# A nanobody against a bacterial carboxymuconolactone decarboxylase-like protein

The surface covered by this nanobody lay across the helices and neighboring loops of a bacterial carboxymuconolactone decarboxylase-like domain-containing protein, mixing hydrophobic side chains with charged and polar ones. All structures and binding outcomes here were computed, and none was measured.

Target sequence: MKKYNPRLQAAIFEVVDNQMSAGDPPETKETFERLLGEGFSKEDVKKLIGQAICVEIYCIGKYREEFDRERYIRNLRNLPKEPEE

Starting nanobody: QVQLVESGGGLVQAGGSLRLSCAASGYISNIYWYGWFRQAPGKEREGVAAMNPSGTFALYADSVKGRFTISRDKGKNTVYLQMDSLKPEDTATYYCAALYMGGRGRGDNHWGQGTQVTVSS

Computed backbone of the complex, before any changes:
Amino acid sequence: MKKYNPRLQAAIFEVVDNQMSAGDPPETKETFERLLGEGFSKEDVKKLIGQAICVEIYCIGKYREEFDRERYIRNLRNLPKEPEE
Amino acid sequence: QVQLVESGGGLVQAGGSLRLSCAASGYISNIYWYGWFRQAPGKEREGVAAMNPSGTFALYADSVKGRFTISRDKGKNTVYLQMDSLKPEDTATYYCAALYMGGRGRGDNHWGQGTQVTVSS
């Protein structure tokens, strides 16, 4: 379980909202709807998706890694299981 | 395609300051984050700072925390890196980037051509 920094959480929620608004990737909205259907609250769904976003944000700074679509989508599909690098 | 152009690099004495600018040639949507990266000769390229689209959160490499600040102007065409308390170790080519946070893949990032920063002792 990752500790939340309120500013980081808000920035992550911004990413989730922007992906859903853009439909990019479509898997973000699909996962949002799936987890709601599994009984998670809207806020908890954003936190779960945010864990997968967090993997991508931290990878960018260390090794010039890009946002890895395949890893991100794999992690989304496995939620609520903790995302893997 | 969007082009990113860095400016503001130069030669500065240790302890001095520089402000790098990164001008975008077109619209950058809110799915992108902004970043600054650097590469010194013989070393691997490293991330320096990253900022979310709204400008409300920033990440910094440990080596620059407290000395560097990423920001953007209200007009949204330009991203800055304020570099204070510069050290010879900060000598590098500095690149700005628009970092794609969507699902289309690696080819969607935008990179500038780089600007040289040299810090003399």
């Amino acid at each position: 379980m990752k500790k939340y920094n309120p500013r980081l959480q808000a920035a992550i929620f911004e990413v989730v909202d922007n992906q859903m608004s853009a439909g990019d990737p479509p898997e973000t909205k699909e996962t949002f709807e799936r987890l709601l259907g599994e009984g998670f609250s809207k806020e908890d769904v954003k936190k779960l998706i945010g864990q997968a976003i967090c993997v991508e944000i931290y990878c960018i700074g260390k090794y010039r890694e890009e946002f890895d679509r395949e890893r991100y989508i794999r992690n989304l599909r496995n939620l609520p299981k903790e995302p893997e690098e | 395609q969007v082009q990113l152009v860095e400016s503001g690099g130069g030669l500065v004495q240790a302890g001095g300051s520089l402000r790098l600018s990164c001008a975008a040639s077109g619209y950058i949507s809110n799915i992108y984050w902004y970043g600054w990266f650097r590469q010194a000769p013989g070393k691997e390229r490293e991330g320096v700072a990253a900022m979310n689209p709204s400008g409300t959160f920033a990440l910094y490499a440990d080596s620059v925390k407290g000395r560097f600040t990423i920001s953007r102007d209200k007009g949204k065409n330009t991203v800055y890196l304020q570099m204070d308390s510069l050290k010879p170790e900060d000598t590098a080519t500095y690149y700005c980037a628009a970092l794609y946070m969507g699902g289309r893949g690696r080819g969607d990032n935008h990179w500038g051509q780089g600007t040289q920063v040299t810090v003399s002792s």

Residues are numbered sequentially along each chain, without an antibody numbering scheme. At the start, the binder's CDR1 met target N18 and Q19 and, through W33, target A11, V15 and I57. CDR2 covered target R7, L8, A11 and E14, while CDR3 reached target Q19, D24, I60, F67 and R69. Each variant was built on and compared with the baseline, the best design up to that point.

## 1. G103Y+R104M

With G103Y+R104M in CDR3, predicted binding was weaker. Binder Y103 packed against target P25 and R69 but lacked the glycine's backbone hydrogen bond to R69. Binder M104 replaced the arginine's salt bridge to target D24 with a backbone hydrogen bond. The added packing apparently did not repay these polar losses, and the baseline stood.

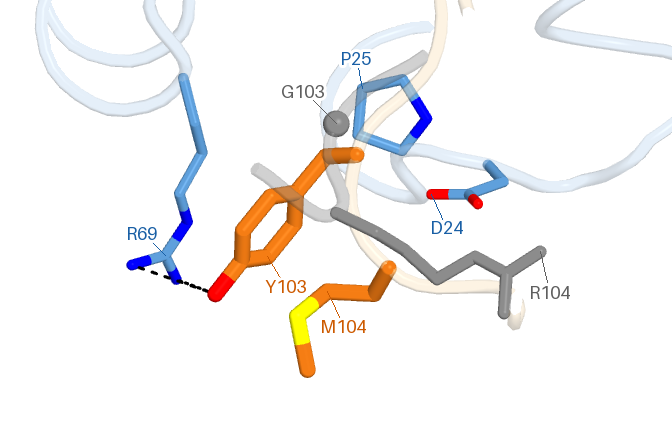
G103Y+R104M near target D24, P25 and R69, with old side chains gray, new ones orange and target residues blue. The close-ups each come from a single predicted structure, whose polar contacts are dashed; a bond that most other predictions lack is treated as absent in the text.

## 2. A50D

A50D, in CDR2, ranked far lower and was dropped. The alanine had made no stable contact with the target, and with aspartate the complex could not be modelled reliably. Burying a charge without a partner is costly, but no contacts were available to test that explanation.

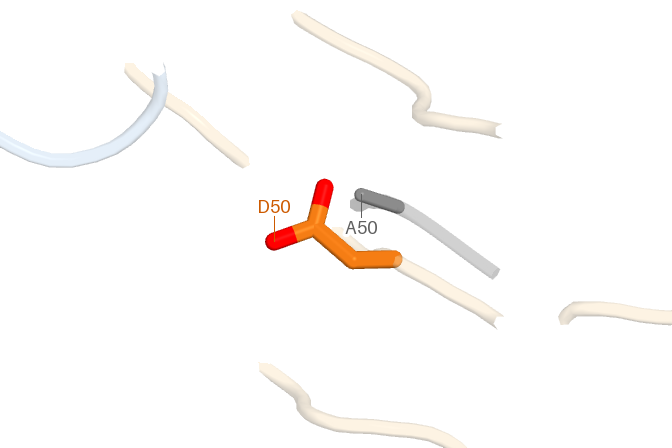
A50D, with no target residue near enough to be drawn.

## 3. I31N+R104T

Computed binding went up with I31N+R104T, in CDR1 and CDR3, and this became the baseline. Binder I31 had rested against target Q19; N31 hydrogen-bonded to that residue's backbone and packed against target N18. Binder T104 gave up the salt bridge to target D24 and only grazed the target.

Elsewhere, binder M101 gained packing on target V15, while binder N30 loosened its hold on target N18 and binder G103 lost its bond to D24. An amide plausibly suited the polar patch better than isoleucine, though the two mutations were not separated.

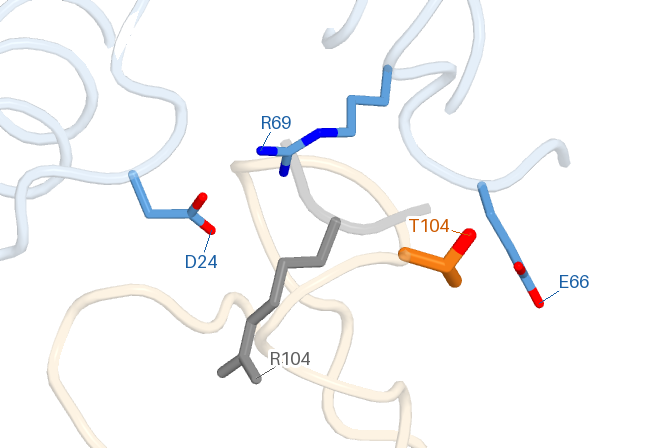
R104T near target D24, E66 and R69.

## 4. N30F+G103E

The calculation strongly disfavored N30F+G103E, in CDR1 and CDR3. Binder N30 had made a backbone hydrogen bond to target N18, and binder G103 had lain lightly against target F67 and R69. The discarded variant had no dependable placement. A glutamate near target D24 might have been repelled, but the bulky phenylalanine could also have been responsible.

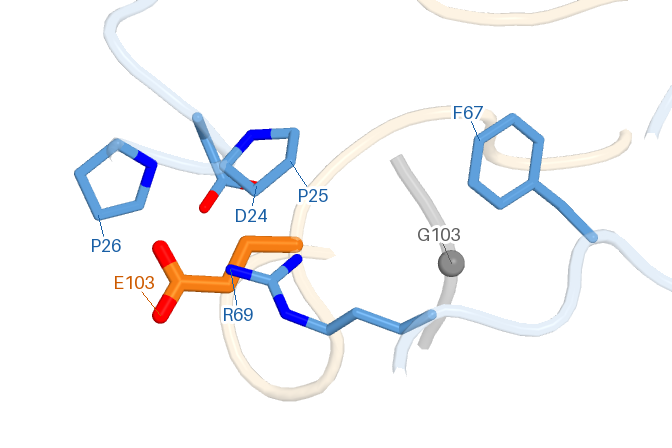
G103E laid onto the earlier design's pose, near target D24, P25, F67 and R69.

## 5. T56S+G102K

T56S+G102K, in CDR2 and CDR3, made predicted binding much weaker and was not kept. Binder position 56 only brushed target R7 with either side chain. Binder G102 had hydrogen-bonded through its backbone to target R69, whereas K102 lay against target Q19, D24 and P25 and bonded to the D24 backbone. Binder N31 also lost its packing on target N18. The lysine, which probably shifted the loop, was the likelier cause.

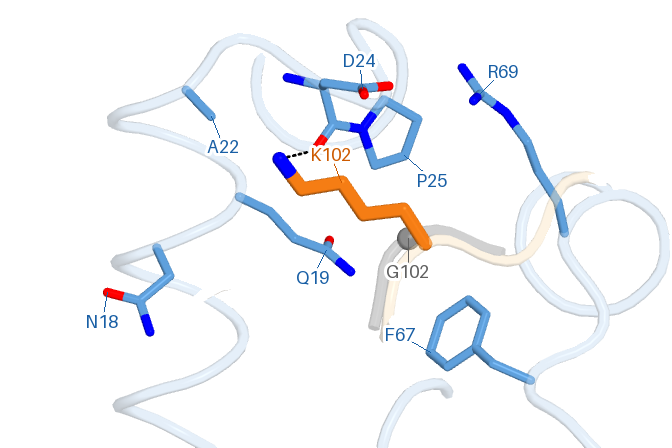
G102K among target Q19, D24, P25 and R69.

## 6. F57P+T104V

F57P+T104V, in CDR2 and CDR3, ranked far below the baseline, which stayed in place. No trustworthy complex emerged. Binder T104 had hardly engaged the target, but binder F57 had covered target R7, L8 and A11. Proline removed that ring and restricted the backbone, making it the more plausible culprit.

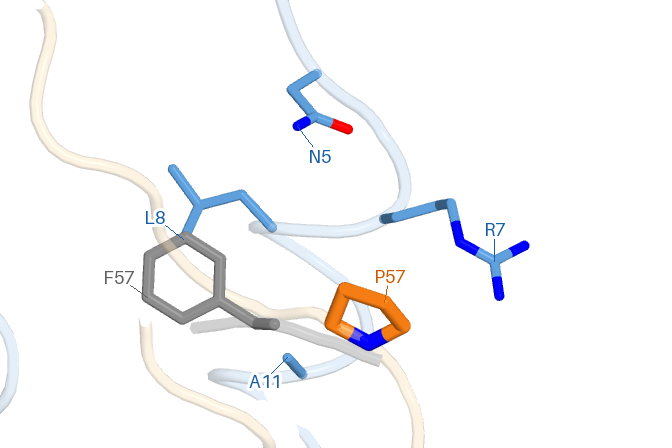
F57P beside target R7, L8 and A11.

## 7. A50D+T104R

Predicted binding was stronger with A50D+T104R, in CDR2 and CDR3, and both were carried forward. Where binder A50 had just reached target I60, D50 packed against it and formed a salt bridge with target R64. The restored binder R104 only skimmed target R69. Binder framework residue G47 gained a backbone hydrogen bond to R64, and binder N31 one to the backbone of target D24, although binder W33 and M101 lost some packing.

This design differed from variant 2 only by I31N. The aspartate's value therefore seemed to depend on CDR1, perhaps because N31 seated the binder so that D50 could meet its partner.

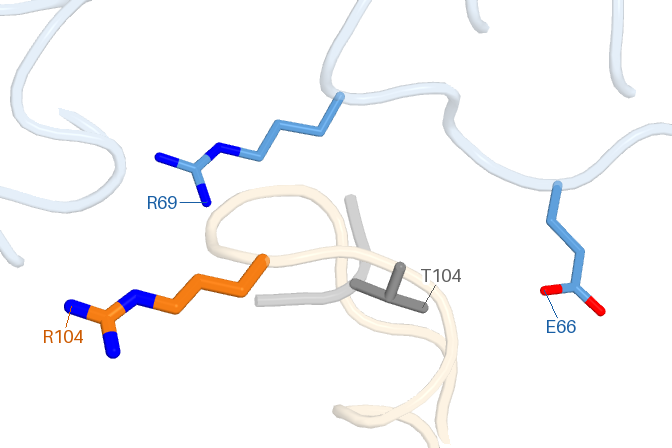
T104R near target E66 and R69.

## 8. Y100A

The calculation favored Y100A, in CDR3, and it joined the baseline. The tyrosine had packed against and hydrogen-bonded to target D24; alanine only grazed target F67. Binder M101 regained packing on target V15, and binder N31 traded its hydrogen bond to target Q19 for packing there, while binder N30 stopped packing on target N18. Removing the ring may have let its neighbors settle. A side chain could evidently make a hydrogen bond and still be a net cost.

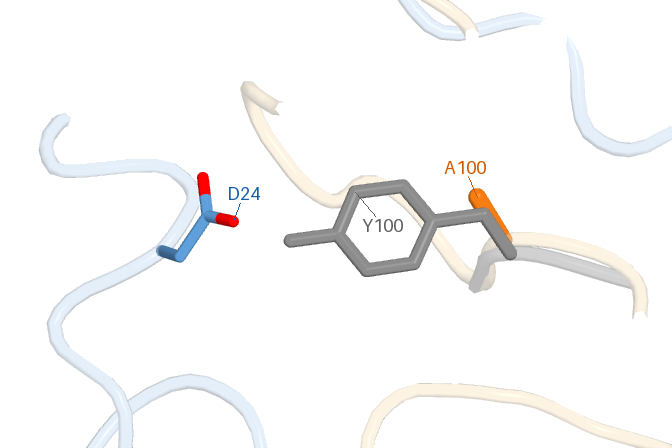
Y100A beside target D24.

## 9. S54L+G102D

Computed binding went down sharply with S54L+G102D, in CDR2 and CDR3, so neither was kept. Binder L54 packed against target E14 but could not supply the serine's hydroxyl for hydrogen bonding. Binder D102 lost the backbone bond to target R69 and put a negative charge beside target D24. Binder N31 also lost its hold on target Q19 and D24. Either mutation could have hurt. With both charges now tried at 102, a need for glycine's small size or flexibility looked plausible.

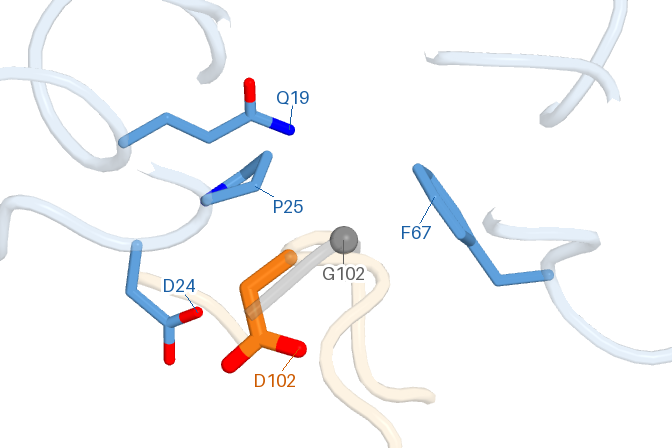
G102D among target Q19, D24, P25 and F67.

## 10. F57H+L59N

The CDR2 pair F57H+L59N ranked much lower and was set aside. Binder F57 had by now spanned target R7, L8, A11 and I57; histidine kept only L8 and A11. Binder L59 had lain against target I60 and G61, whereas asparagine scarcely reached target I57. The bond from binder G47 to target R64 also disappeared. Both mutations put polar groups on a largely nonpolar surface, a likely reason for the drop.

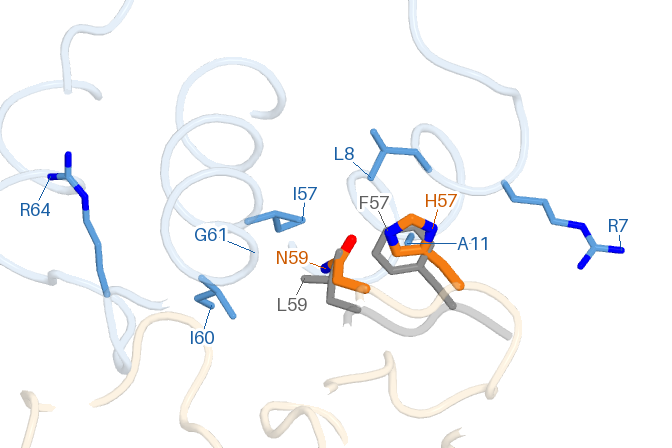
F57H+L59N near target R7, L8, A11, I57, I60 and G61.

## 11. S54R+R104Y

S54R+R104Y, in CDR2 and CDR3, was heavily disfavored by the calculation, leaving the baseline unchanged. Binder R54 replaced the serine's hydrogen bond to target E14 with a salt bridge and packing. Binder Y104 packed against target P26 and R69, where the arginine had made only glancing contact with R69. These apparent gains did not explain the result.

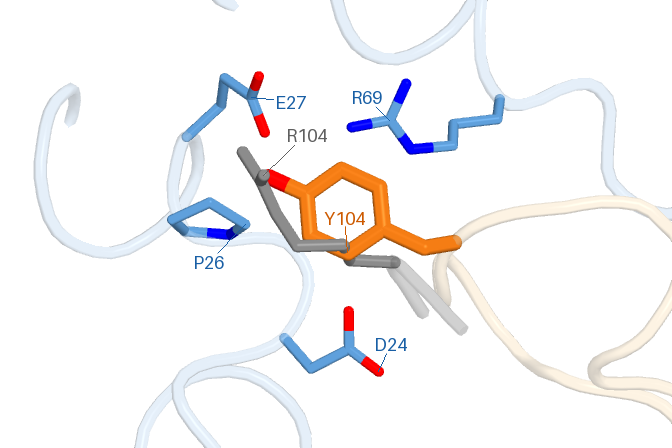
R104Y near target D24, P26, E27 and R69.

## 12. F57Q

F57Q, alone in CDR2, gave much weaker predicted binding and was rejected. Glutamine still lay against target R7, L8 and A11 but missed target I57. Binder D50 also came off target I60, binder G47 off target R64, and binder N31 off target Q19. A flexible amide was probably a poor substitute for a broad hydrophobic ring, with effects that spread across the interface.

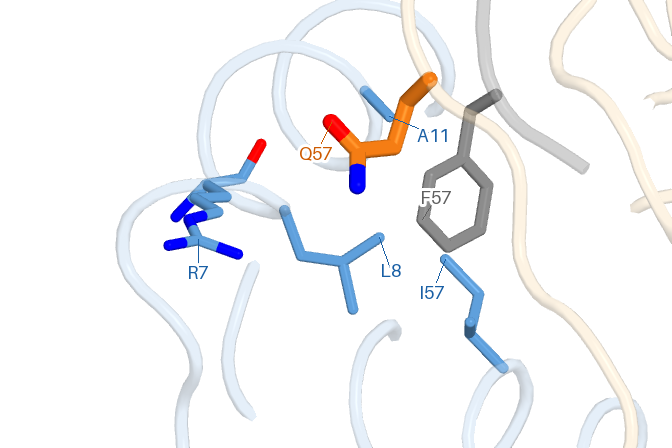
F57Q beside target R7, L8, A11 and I57.

## 13. N31I+D50A

N31I+D50A restored the starting residues in CDR1 and CDR2, and the variant ranked far lower. Binder N31 had packed against target Q19 and A22 and bonded to the D24 backbone, while binder D50 had paired with target R64. Without these polar side chains, the binder found no reliable position. Both were retained, and Y100A by itself appeared insufficient.

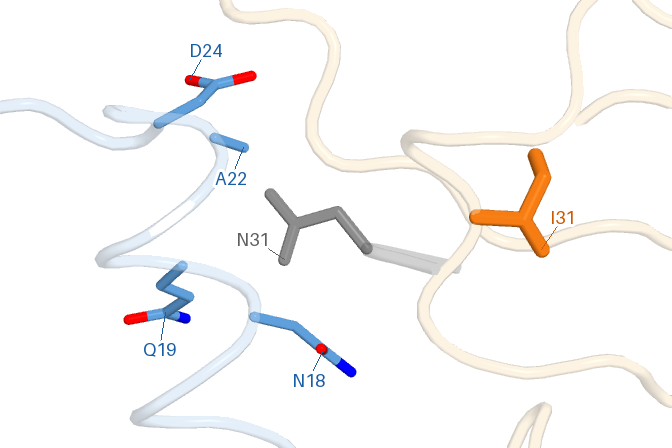
N31I laid onto the earlier design's pose, near target N18, Q19, A22 and D24.

## 14. D50A+S54A

With D50A+S54A, both in CDR2, computed binding went down steeply, and the baseline held. Binder A54 still hydrogen-bonded to target E14, now through its backbone. Binder A50 lost the salt bridge to target R64 and most contact with target I60, and binder G47 let go of R64 too. Binder E46 picked up a salt bridge to R64, apparently without making up the loss.

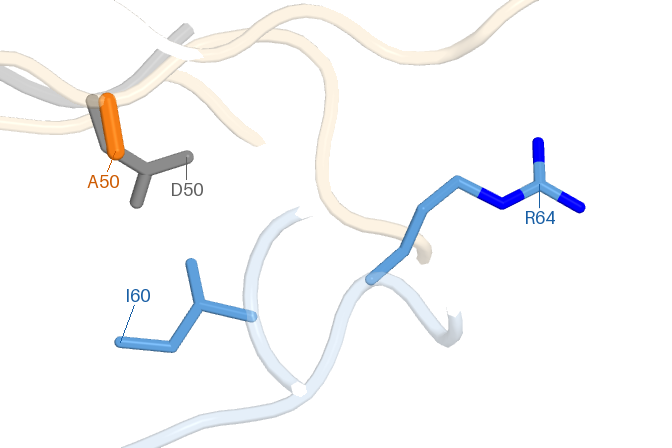
D50A near target I60 and R64.

## 15. G103A

Predicted binding was weaker with G103A in CDR3, so glycine stayed. Binder G103 had made a backbone hydrogen bond to target R69; alanine only brushed target D24, P25 and R69. Binder M101 also lost its packing on target V15. As with tyrosine in variant 1, adding a side chain may have disturbed the backbone's approach to R69.

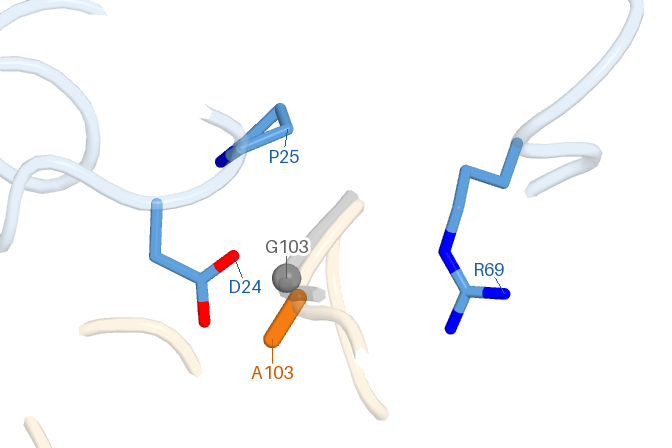
G103A near target D24, P25 and R69.

## 16. D50T

D50T, in CDR2, was strongly disfavored by the calculation and went no further. Threonine preserved the packing on target I60 but could not form the salt bridge to target R64, and binder G47 lost its bond to R64 as well. A new salt bridge from binder R106 to target E66 did not compensate. This single mutation suggested that the aspartate's charge mattered more than its packing.

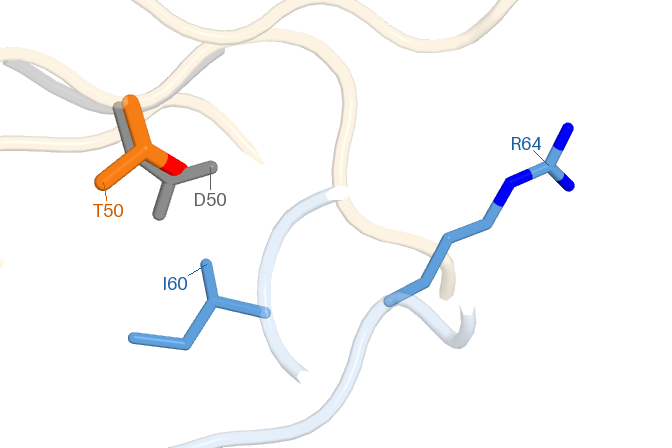
D50T near target I60 and R64.

## 17. F57R

F57R, in CDR2, ranked far lower and was discarded. Its placement on the target was too uncertain to interpret. Arginine would have put a positive charge beside target R7 and removed the ring that covered target L8, A11 and I57, both probable penalties.

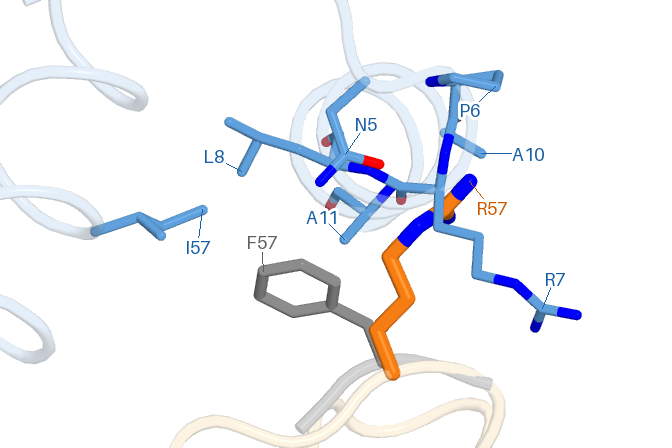
F57R laid onto the earlier design's pose, near target R7, L8, A11 and I57.

## 18. F57W

Computed binding went down with F57W in CDR2, though less than with the other replacements there, and phenylalanine remained. Tryptophan kept the packing on target R7, L8 and A11 and reached target N5, but lost target I57. A large aromatic side chain seemed to suit the patch, with phenylalanine the closer fit.

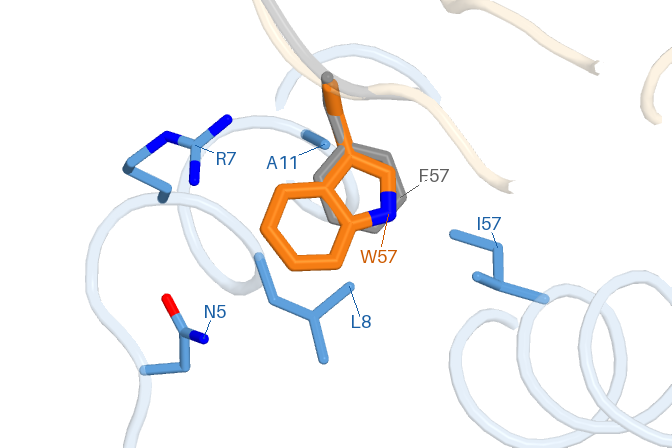
F57W beside target N5, R7, L8, A11 and I57.

## The final design and what the target wants

The best design was variant 8, carrying I31N+A50D+Y100A. It ranked far higher than the starting nanobody, and its interface was predicted with confidence.

Final nanobody: QVQLVESGGGLVQAGGSLRLSCAASGYISNNYWYGWFRQAPGKEREGVADMNPSGTFALYADSVKGRFTISRDKGKNTVYLQMDSLKPEDTATYYCAALAMGGRGRGDNHWGQGTQVTVSS

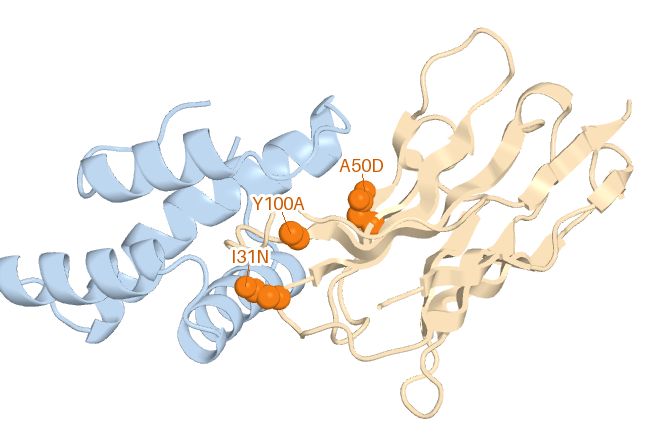
The final complex, with the target pale blue, the binder pale orange and side chains that differ from the start as orange spheres.

The predictions favored a hydrophobic center. Binder F57 covered target R7, L8, A11 and I57, and binder L59 lay on target I60 and G61. Binder W33 and M101, never mutated, shared target V15 and reached target I57 and F67, respectively.

Around that center, they favored short polar side chains with well-placed partners: aspartate at binder 50 for target R64, together with asparagine at 31 for the target's Q19 to D24 stretch. Serine at binder 54 hydrogen-bonded to target E14, although it was never mutated alone. In CDR3, the calculation preferred alanine to tyrosine at 100, and glycines at 102 and 103, whose backbones bonded to target R69.

The changes it disfavored, and so the ones to avoid, were polar or charged residues at binder 57, loss of the charge at 50, and side chains at 102 or 103. Extra contacts did not guarantee stronger predicted binding, and the aspartate at 50 was favored only with N31 in place.